# Fitting a nanobody to an aromatic site with acidic neighbours

Aromatic rings offer a binder nonpolar surface to cover, but carboxylates among them are costly to remove from water without a polar partner. This site poses both problems at once. It belongs to an alkaline proteinase inhibitor/outer membrane lipoprotein Omp19 domain-containing protein from Rhodobacterales.

Target sequence: MRALLLLLTLATPVRAQDAITADEFQAHVEGRTLTYGAPGQPPYGIEHYFPNRRVIWAFLGSDDCLEGTWHAKGPPESPAICFDYEDDLGPQCWRFFRDGDGLRAEFLGEGGGLTLYELKDEENGLVCGGVGV

Starting nanobody: QVQLQESGGGLVQAGGSLRLSCAASGYTSSIKSMGWYRQAPGKEREFVAAIAKNGGTFYADSVKGRFTISRDNAKNTVYLQMNSLKPEDTAVYYCAAMEPRGRLAIYYWGQGTQVTVSS

Co-folded model of the target and the binder:
Amino acid sequence: MRALLLLLTLATPVRAQDAITADEFQAHVEGRTLTYGAPGQPPYGIEHYFPNRRVIWAFLGSDDCLEGTWHAKGPPESPAICFDYEDDLGPQCWRFFRDGDGLRAEFLGEGGGLTLYELKDEENGLVCGGVGV
Amino acid sequence: QVQLQESGGGLVQAGGSLRLSCAASGYTSSIKSMGWYRQAPGKEREFVAAIAKNGGTFYADSVKGRFTISRDNAKNTVYLQMNSLKPEDTAVYYCAAMEPRGRLAIYYWGQGTQVTVSS
Repeated sequence: MRALLLLLTLATPVRAQDAITADEFQAHVEGRTLTYGAPGQPPYGIEHYFPNRRVIWAFLGSDDCLEGTWHAKGPPESPAICFDYEDDLGPQCWRFFRDGDGLRAEFLGEGGGLTLYELKDEENGLVCGGVGV
Repeated sequence: QVQLQESGGGLVQAGGSLRLSCAASGYTSSIKSMGWYRQAPGKEREFVAAIAKNGGTFYADSVKGRFTISRDNAKNTVYLQMNSLKPEDTAVYYCAAMEPRGRLAIYYWGQGTQVTVSS
């Protein structure tokens, strides 16, 4: 009798880590103003997250804010978080991951390769046409 | 759709000063910030300084206190005042303009101007 040794290779080399779910994303962001950037670059932008998946985005130092919404699509265990802003450019989709106590975001659109990190520098706020957030 | 014209590069001795200018033309109403990047031989292009339309300024750590970015909105022109220049500041300096597309930044680039700092 040959004992068949089933070597269960848990091959996880394709993923560095699992993306966060839509519920995990919402729990992290709702009610907060988050600044995003990349290492060695100026801060990229700021987003405030309202209830009901509403958002306001601005590039750092801009008074021009974009209102929008976010929604999840694709597999629940690895969703795309897609943002629809008032500029009618269609959805811009990202996959979010934990990065310490913050988030890392990977752009899923044409070109790809853009990665943004939640920054800990929180002294910047949104100023949108005379509305502080 | 946006053209950037740089000027003010050249050769300067260490400890000297130089002022770069970048004039934007074309469809500039969508531009929300302008700035400078530089690339030394054999190195990747690196951020130097940026100024947003609301006047906010940002600097790389390597240039803070020595370089000052400013803007003339009427002329769609940004300036980089470079003081206390060092040999390591030697690079091609590129003007950049940023157009937002949703939460994405689209950059327009100038052709670059050479800055050479002799020891």

All structures and binding effects here are computed rather than measured. Numbering runs sequentially along each chain, without an antibody scheme. Each candidate is built on and compared with the reference, the best design so far, initially the starting nanobody.

## F58W and L104I

Per the model, F58W with L104I probably boosts affinity. In CDR2, Phe58 touches target Pro42 and Leu60, whereas the larger Trp58 lies against target Leu60 and Gly61. In CDR3, Ile104 keeps leucine's contacts with target Trp94 and Phe107 but loses target Gln92. Either edit could be responsible, and both enter the reference.

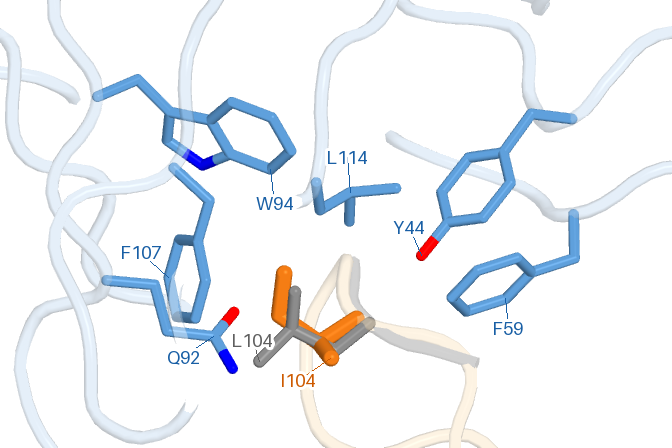
L104I, with the old side chain gray, the new one orange, and target residues including Gln92, Trp94 and Phe107 blue. Throughout, dashed lines are the polar contacts of just the one model drawn; a bond that most other predictions lack is treated as absent in the text.

## M34R and M98F

With M34R and M98F, predicted affinity falls. Binder position 34 has no lasting target contact as either residue, and Phe98 meets target Phe59 as methionine does. These contacts leave the loss unexplained.

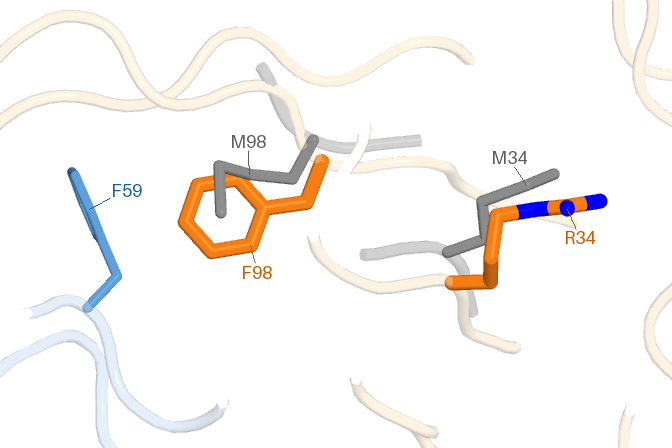
M98F and M34R, shown with target Phe59.

## N54D and R103S

The takeaway for N54D with R103S is that predicted binding deteriorates sharply, with no reliable placement of the binder. In the reference, Asn54 hydrogen-bonds to the backbone of target Gly61. Binder Arg103 forms a salt bridge with target Glu47 and lies among target Trp57, Phe83, Tyr85 and Trp94. Serine lacks that reach and charge, a plausible cause, although the added aspartate may contribute.

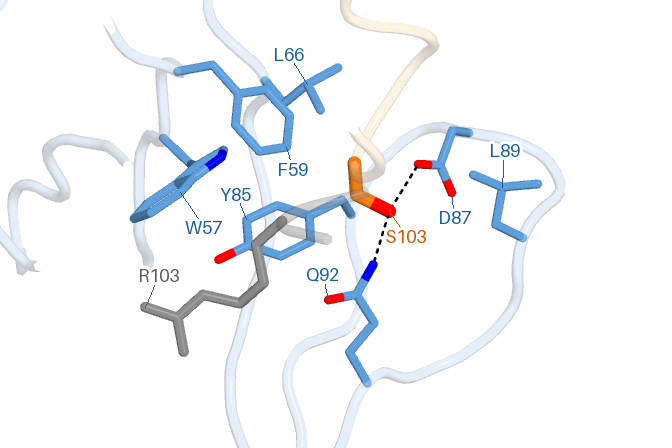
R103S among target residues including Trp57, Tyr85 and Gln92.

## K32A

Variant K32A is predicted to roughly preserve affinity. Alanine gives up the salt bridge from binder Lys32 to target Asp64 and makes no stable replacement contact. That ion pair may barely repay the cost of shedding water. The reference keeps lysine.

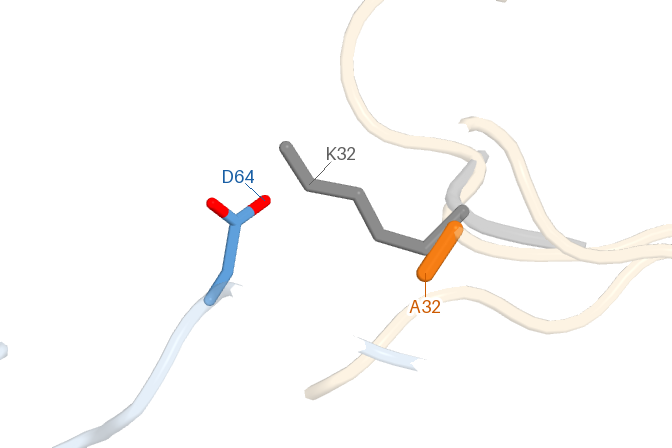
K32A, shown with target Asp64.

## R103E and I104Y

For R103E with I104Y, the computed consequence is a loss of affinity. Glu103 retains arginine's aromatic neighbours but puts negative charge beside target Glu47, probably turning attraction into repulsion. Tyr104 keeps target Phe107 while trading target Trp94 for Leu114, and binder Gly102 loses its backbone hydrogen bond to target Asp87. The cost cannot be assigned to one edit.

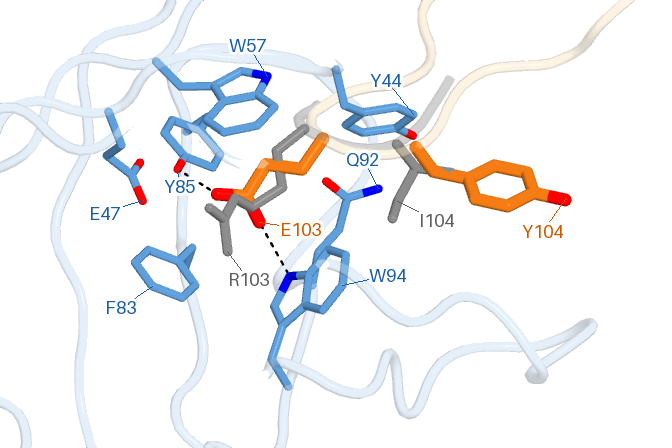
R103E and I104Y, with target residues including Glu47, Trp57 and Trp94.

## P100F and A105T

The modelled grip of the P100F and A105T variant loosens. Phe100 touches target Phe59, as proline does. Thr105 adds a hydrogen bond to target Tyr44, but binder positions 105 and 98 both lose contact with target Phe59. The lost packing may outweigh the new bond.

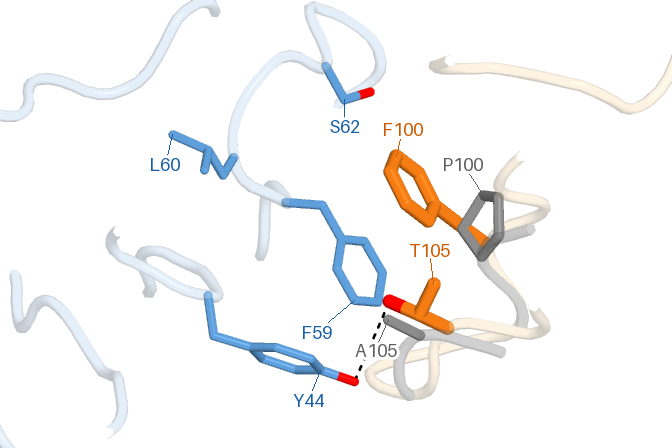
A105T and P100F, with target Tyr44, Phe59, Leu60 and Ser62.

## G102F

Per the model, G102F probably lowers affinity greatly, and no dependable bound arrangement emerges. The reference's Gly102 bonds through its backbone to target Asp87. Glycine fits tight spaces and adopts backbone angles that other residues resist, so a phenyl ring may crowd the target or distort the loop.

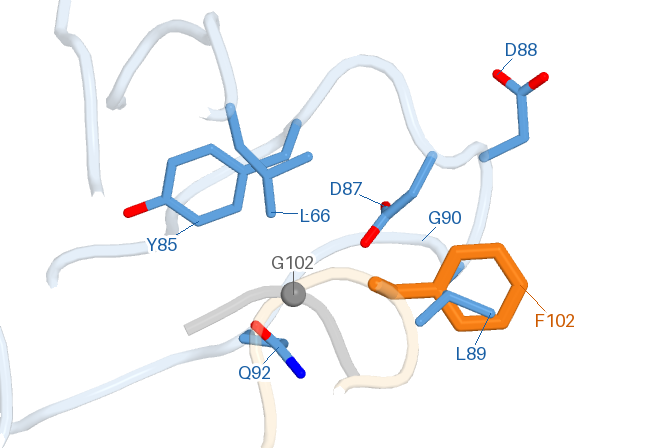
G102F laid onto the earlier design's pose, near target Tyr85, Asp87 and Leu89.

## W58F and G102M

When W58F and G102M modify the binder, its predicted affinity falls steeply. Its placement is too uncertain to follow the former contacts with target Leu60, Gly61 and Asp87. Since Phe58 is compatible with the starting complex, replacing binder Gly102 is the likelier cause.

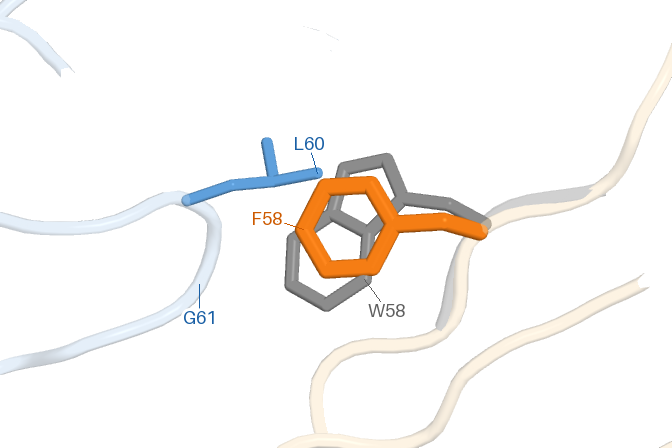
W58F laid onto the earlier design's pose, beside target Leu60 and Gly61.

## G56M

Here is the takeaway for G56M: predicted binding improves. Binder Gly56 has no persistent target contact, whereas methionine reaches target Gly61. Its flexible, nonpolar side chain plausibly covers more of that loop. Met56 joins the reference.

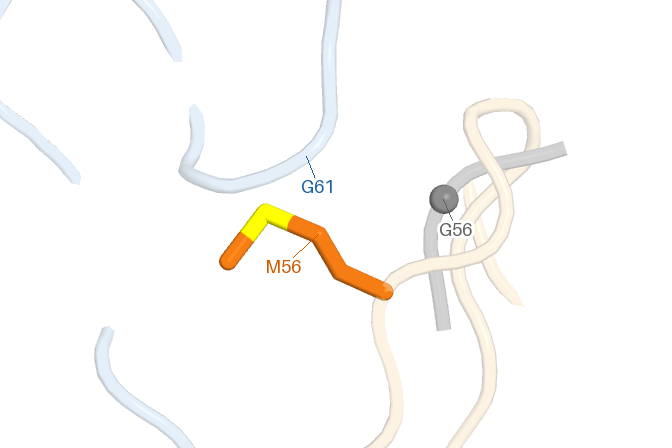
G56M, shown with target Gly61.

## A105K

Variant A105K is computed to be affinity-lowering. Lysine keeps alanine's contacts with target Tyr44 and Phe59, but binder Arg103 loses hydrogen bonds to target Tyr44 and Tyr85. The longer side chain seems to disturb its neighbour, so an edit's cost can lie beyond its own contacts.

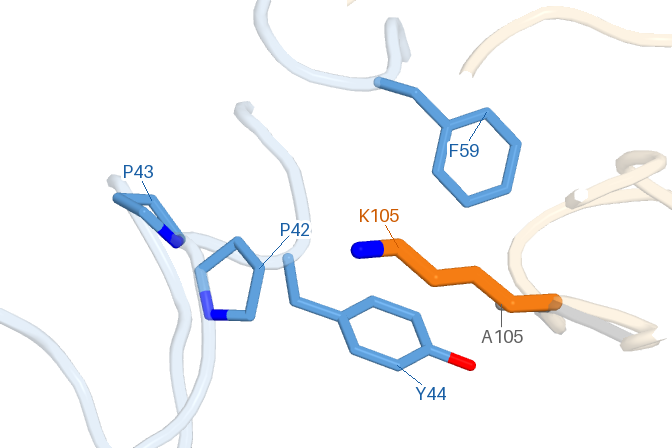
A105K, with target Pro42, Pro43, Tyr44 and Phe59.

## K32N and R101I

For K32N with R101I, the predicted effect on complex formation is a loss. Asn32 exchanges the salt bridge for hydrogen bonds to target Leu60 and Ser62, while binder Lys53 takes over target Asp64 and binder Asn54 gains a backbone bond with target Gly61. Ile101 retains arginine's contacts with target Leu89 and Gln92. The contacts offer no clear explanation, though removing two positive charges near an acidic target may matter.

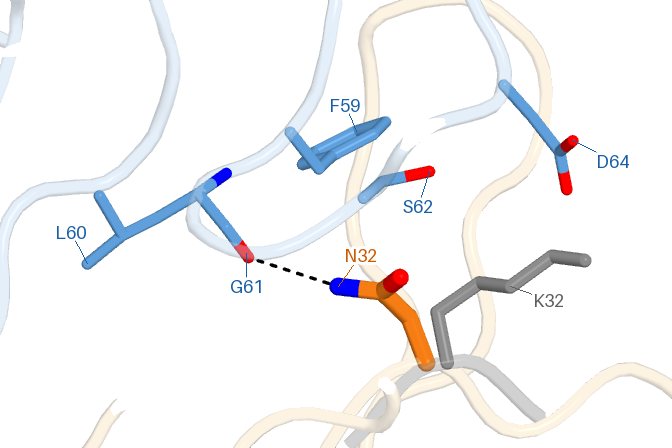
K32N, with target residues including Leu60, Ser62 and Asp64.

## G102I

The G102I variant's expected grip loosens drastically, leaving no trustworthy model of the complex. Isoleucine branches right beside the backbone, which in glycine bonds to target Asp87. As with phenylalanine, bulk or restricted backbone geometry is the likely problem.

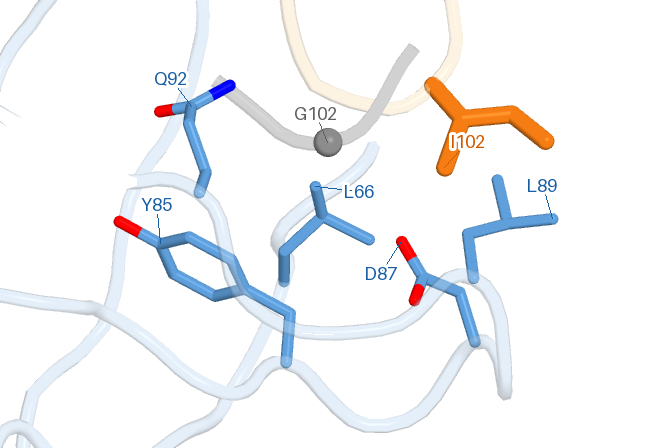
G102I, with target residues including Tyr85, Asp87 and Gln92.

## I104H

Per the model, I104H probably lowers affinity by a wide margin. Isoleucine touches both target Trp94 and Phe107, while histidine keeps only the latter. A flat, polar ring appears to suit this hydrophobic patch poorly, and tyrosine here also loses the tryptophan contact.

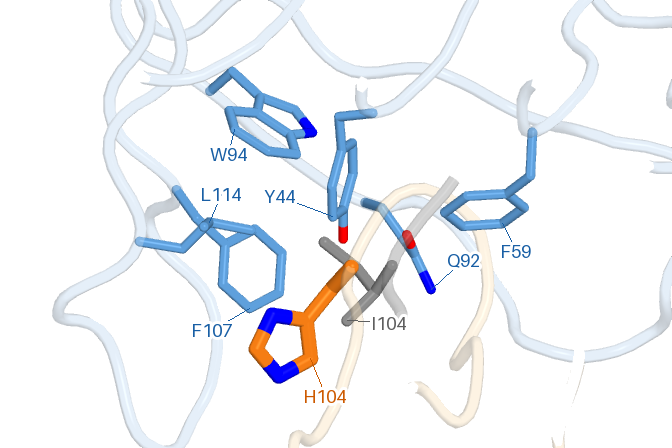
I104H, with target residues including Trp94, Phe107 and Leu114.

## W58I and R103F

With W58I and R103F, computed affinity drops steeply and the binder cannot be placed reliably. In the current reference, Trp58 covers target Pro42, Pro43 and Leu60, and isoleucine offers less surface. Phe103 might seem suited to aromatic surroundings, but cannot replace arginine's salt bridge to target Glu47. Both edits may hurt.

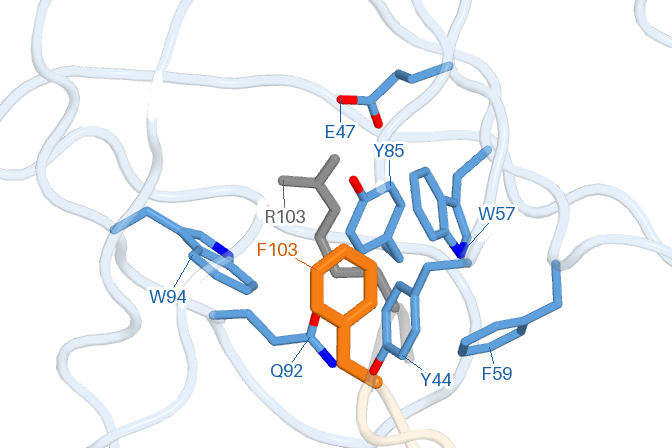
R103F, with target residues including Glu47, Trp57 and Tyr85.

## R101I and I104V

The takeaway for R101I with I104V is much poorer predicted binding, with no convincing bound geometry. Valine may be too short to span target Trp94 and Phe107 as isoleucine does. However, R101I, beside target Leu89 and Gln92, also appears in an earlier losing candidate and may share the blame.

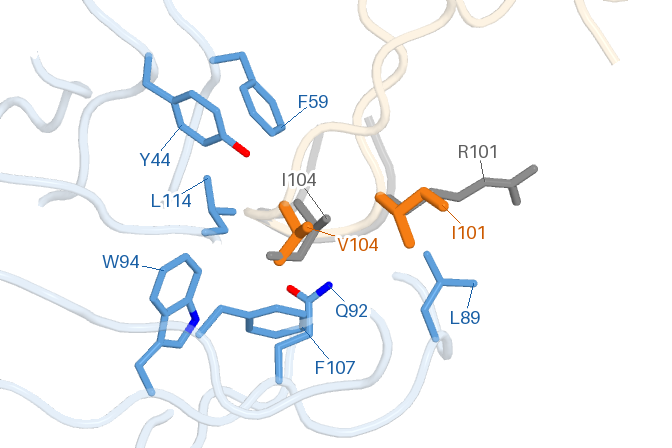
I104V and R101I, with target residues including Leu89, Trp94 and Phe107.

## N54T and E99V

The variant carrying N54T and E99V is predicted to be affinity-enhancing. Thr54 keeps asparagine's hydrogen bond to the backbone of target Gly61 and extends its packing to target Ser62 and Asp63. Binder position 99 makes no sustained target contact either way, although removing its negative charge could ease repulsion. Their contributions cannot be separated, and both enter the reference.

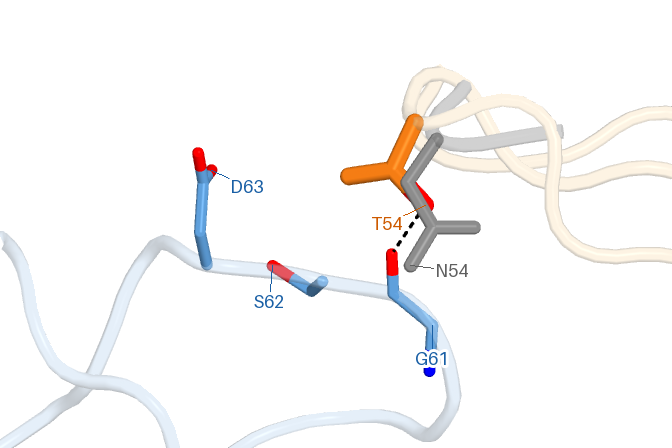
N54T, with target Gly61, Ser62 and Asp63.

## G102H and I104Y

For G102H with I104Y, the modelled consequence is a large loss of affinity, with the binder's position unresolved. Histidine replaces the glycine bonded to target Asp87, and tyrosine replaces the isoleucine against target Trp94 and Phe107. Earlier candidates suggest that losing glycine could suffice, though tyrosine may add to the cost.

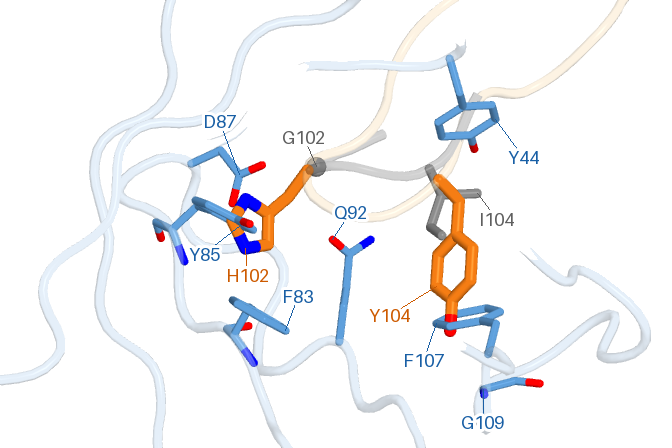
I104Y and G102H laid onto the earlier design's pose, near target Tyr85, Asp87 and Phe107.

## The resulting design

The best design overall carries N54T, G56M, F58W, E99V and L104I. Its predicted binding is far better than the starting nanobody's, with moderate confidence in the modelled interface.

Final sequence: QVQLQESGGGLVQAGGSLRLSCAASGYTSSIKSMGWYRQAPGKEREFVAAIAKTGMTWYADSVKGRFTISRDNAKNTVYLQMNSLKPEDTAVYYCAAMVPRGRIAIYYWGQGTQVTVSS

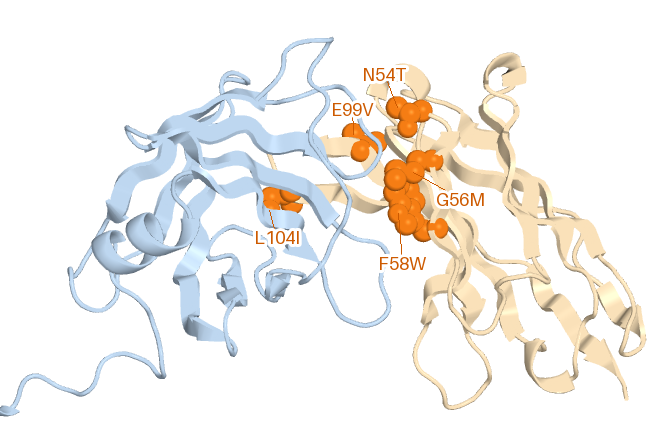
The whole final complex, with the target pale blue, the binder pale orange, and side chains that differ from the start as orange spheres.

## What this target wants

The predictions favor an interface centred on CDR3. Binder Arg103 supplies a long, positive side chain that lies among aromatic rings and pairs with target Glu47, although its replacements all come with a second edit. Single edits support glycine at binder position 102, aliphatic isoleucine at 104 against target Trp94 and Phe107, and compact alanine at 105.

In CDR2, the predictions favor uncharged side chains covering the target loop from Leu60 to Asp63. Binder Met56 has direct support, while hydrogen-bonding Thr54 and aromatic Trp58 are supported only as members of pairs. The salt bridge from binder Lys32 appears dispensable.

The changes to avoid in the binder are bulk at 102, larger residues at 105, polar rings at 104, and probably any loss of reach or positive charge at 103.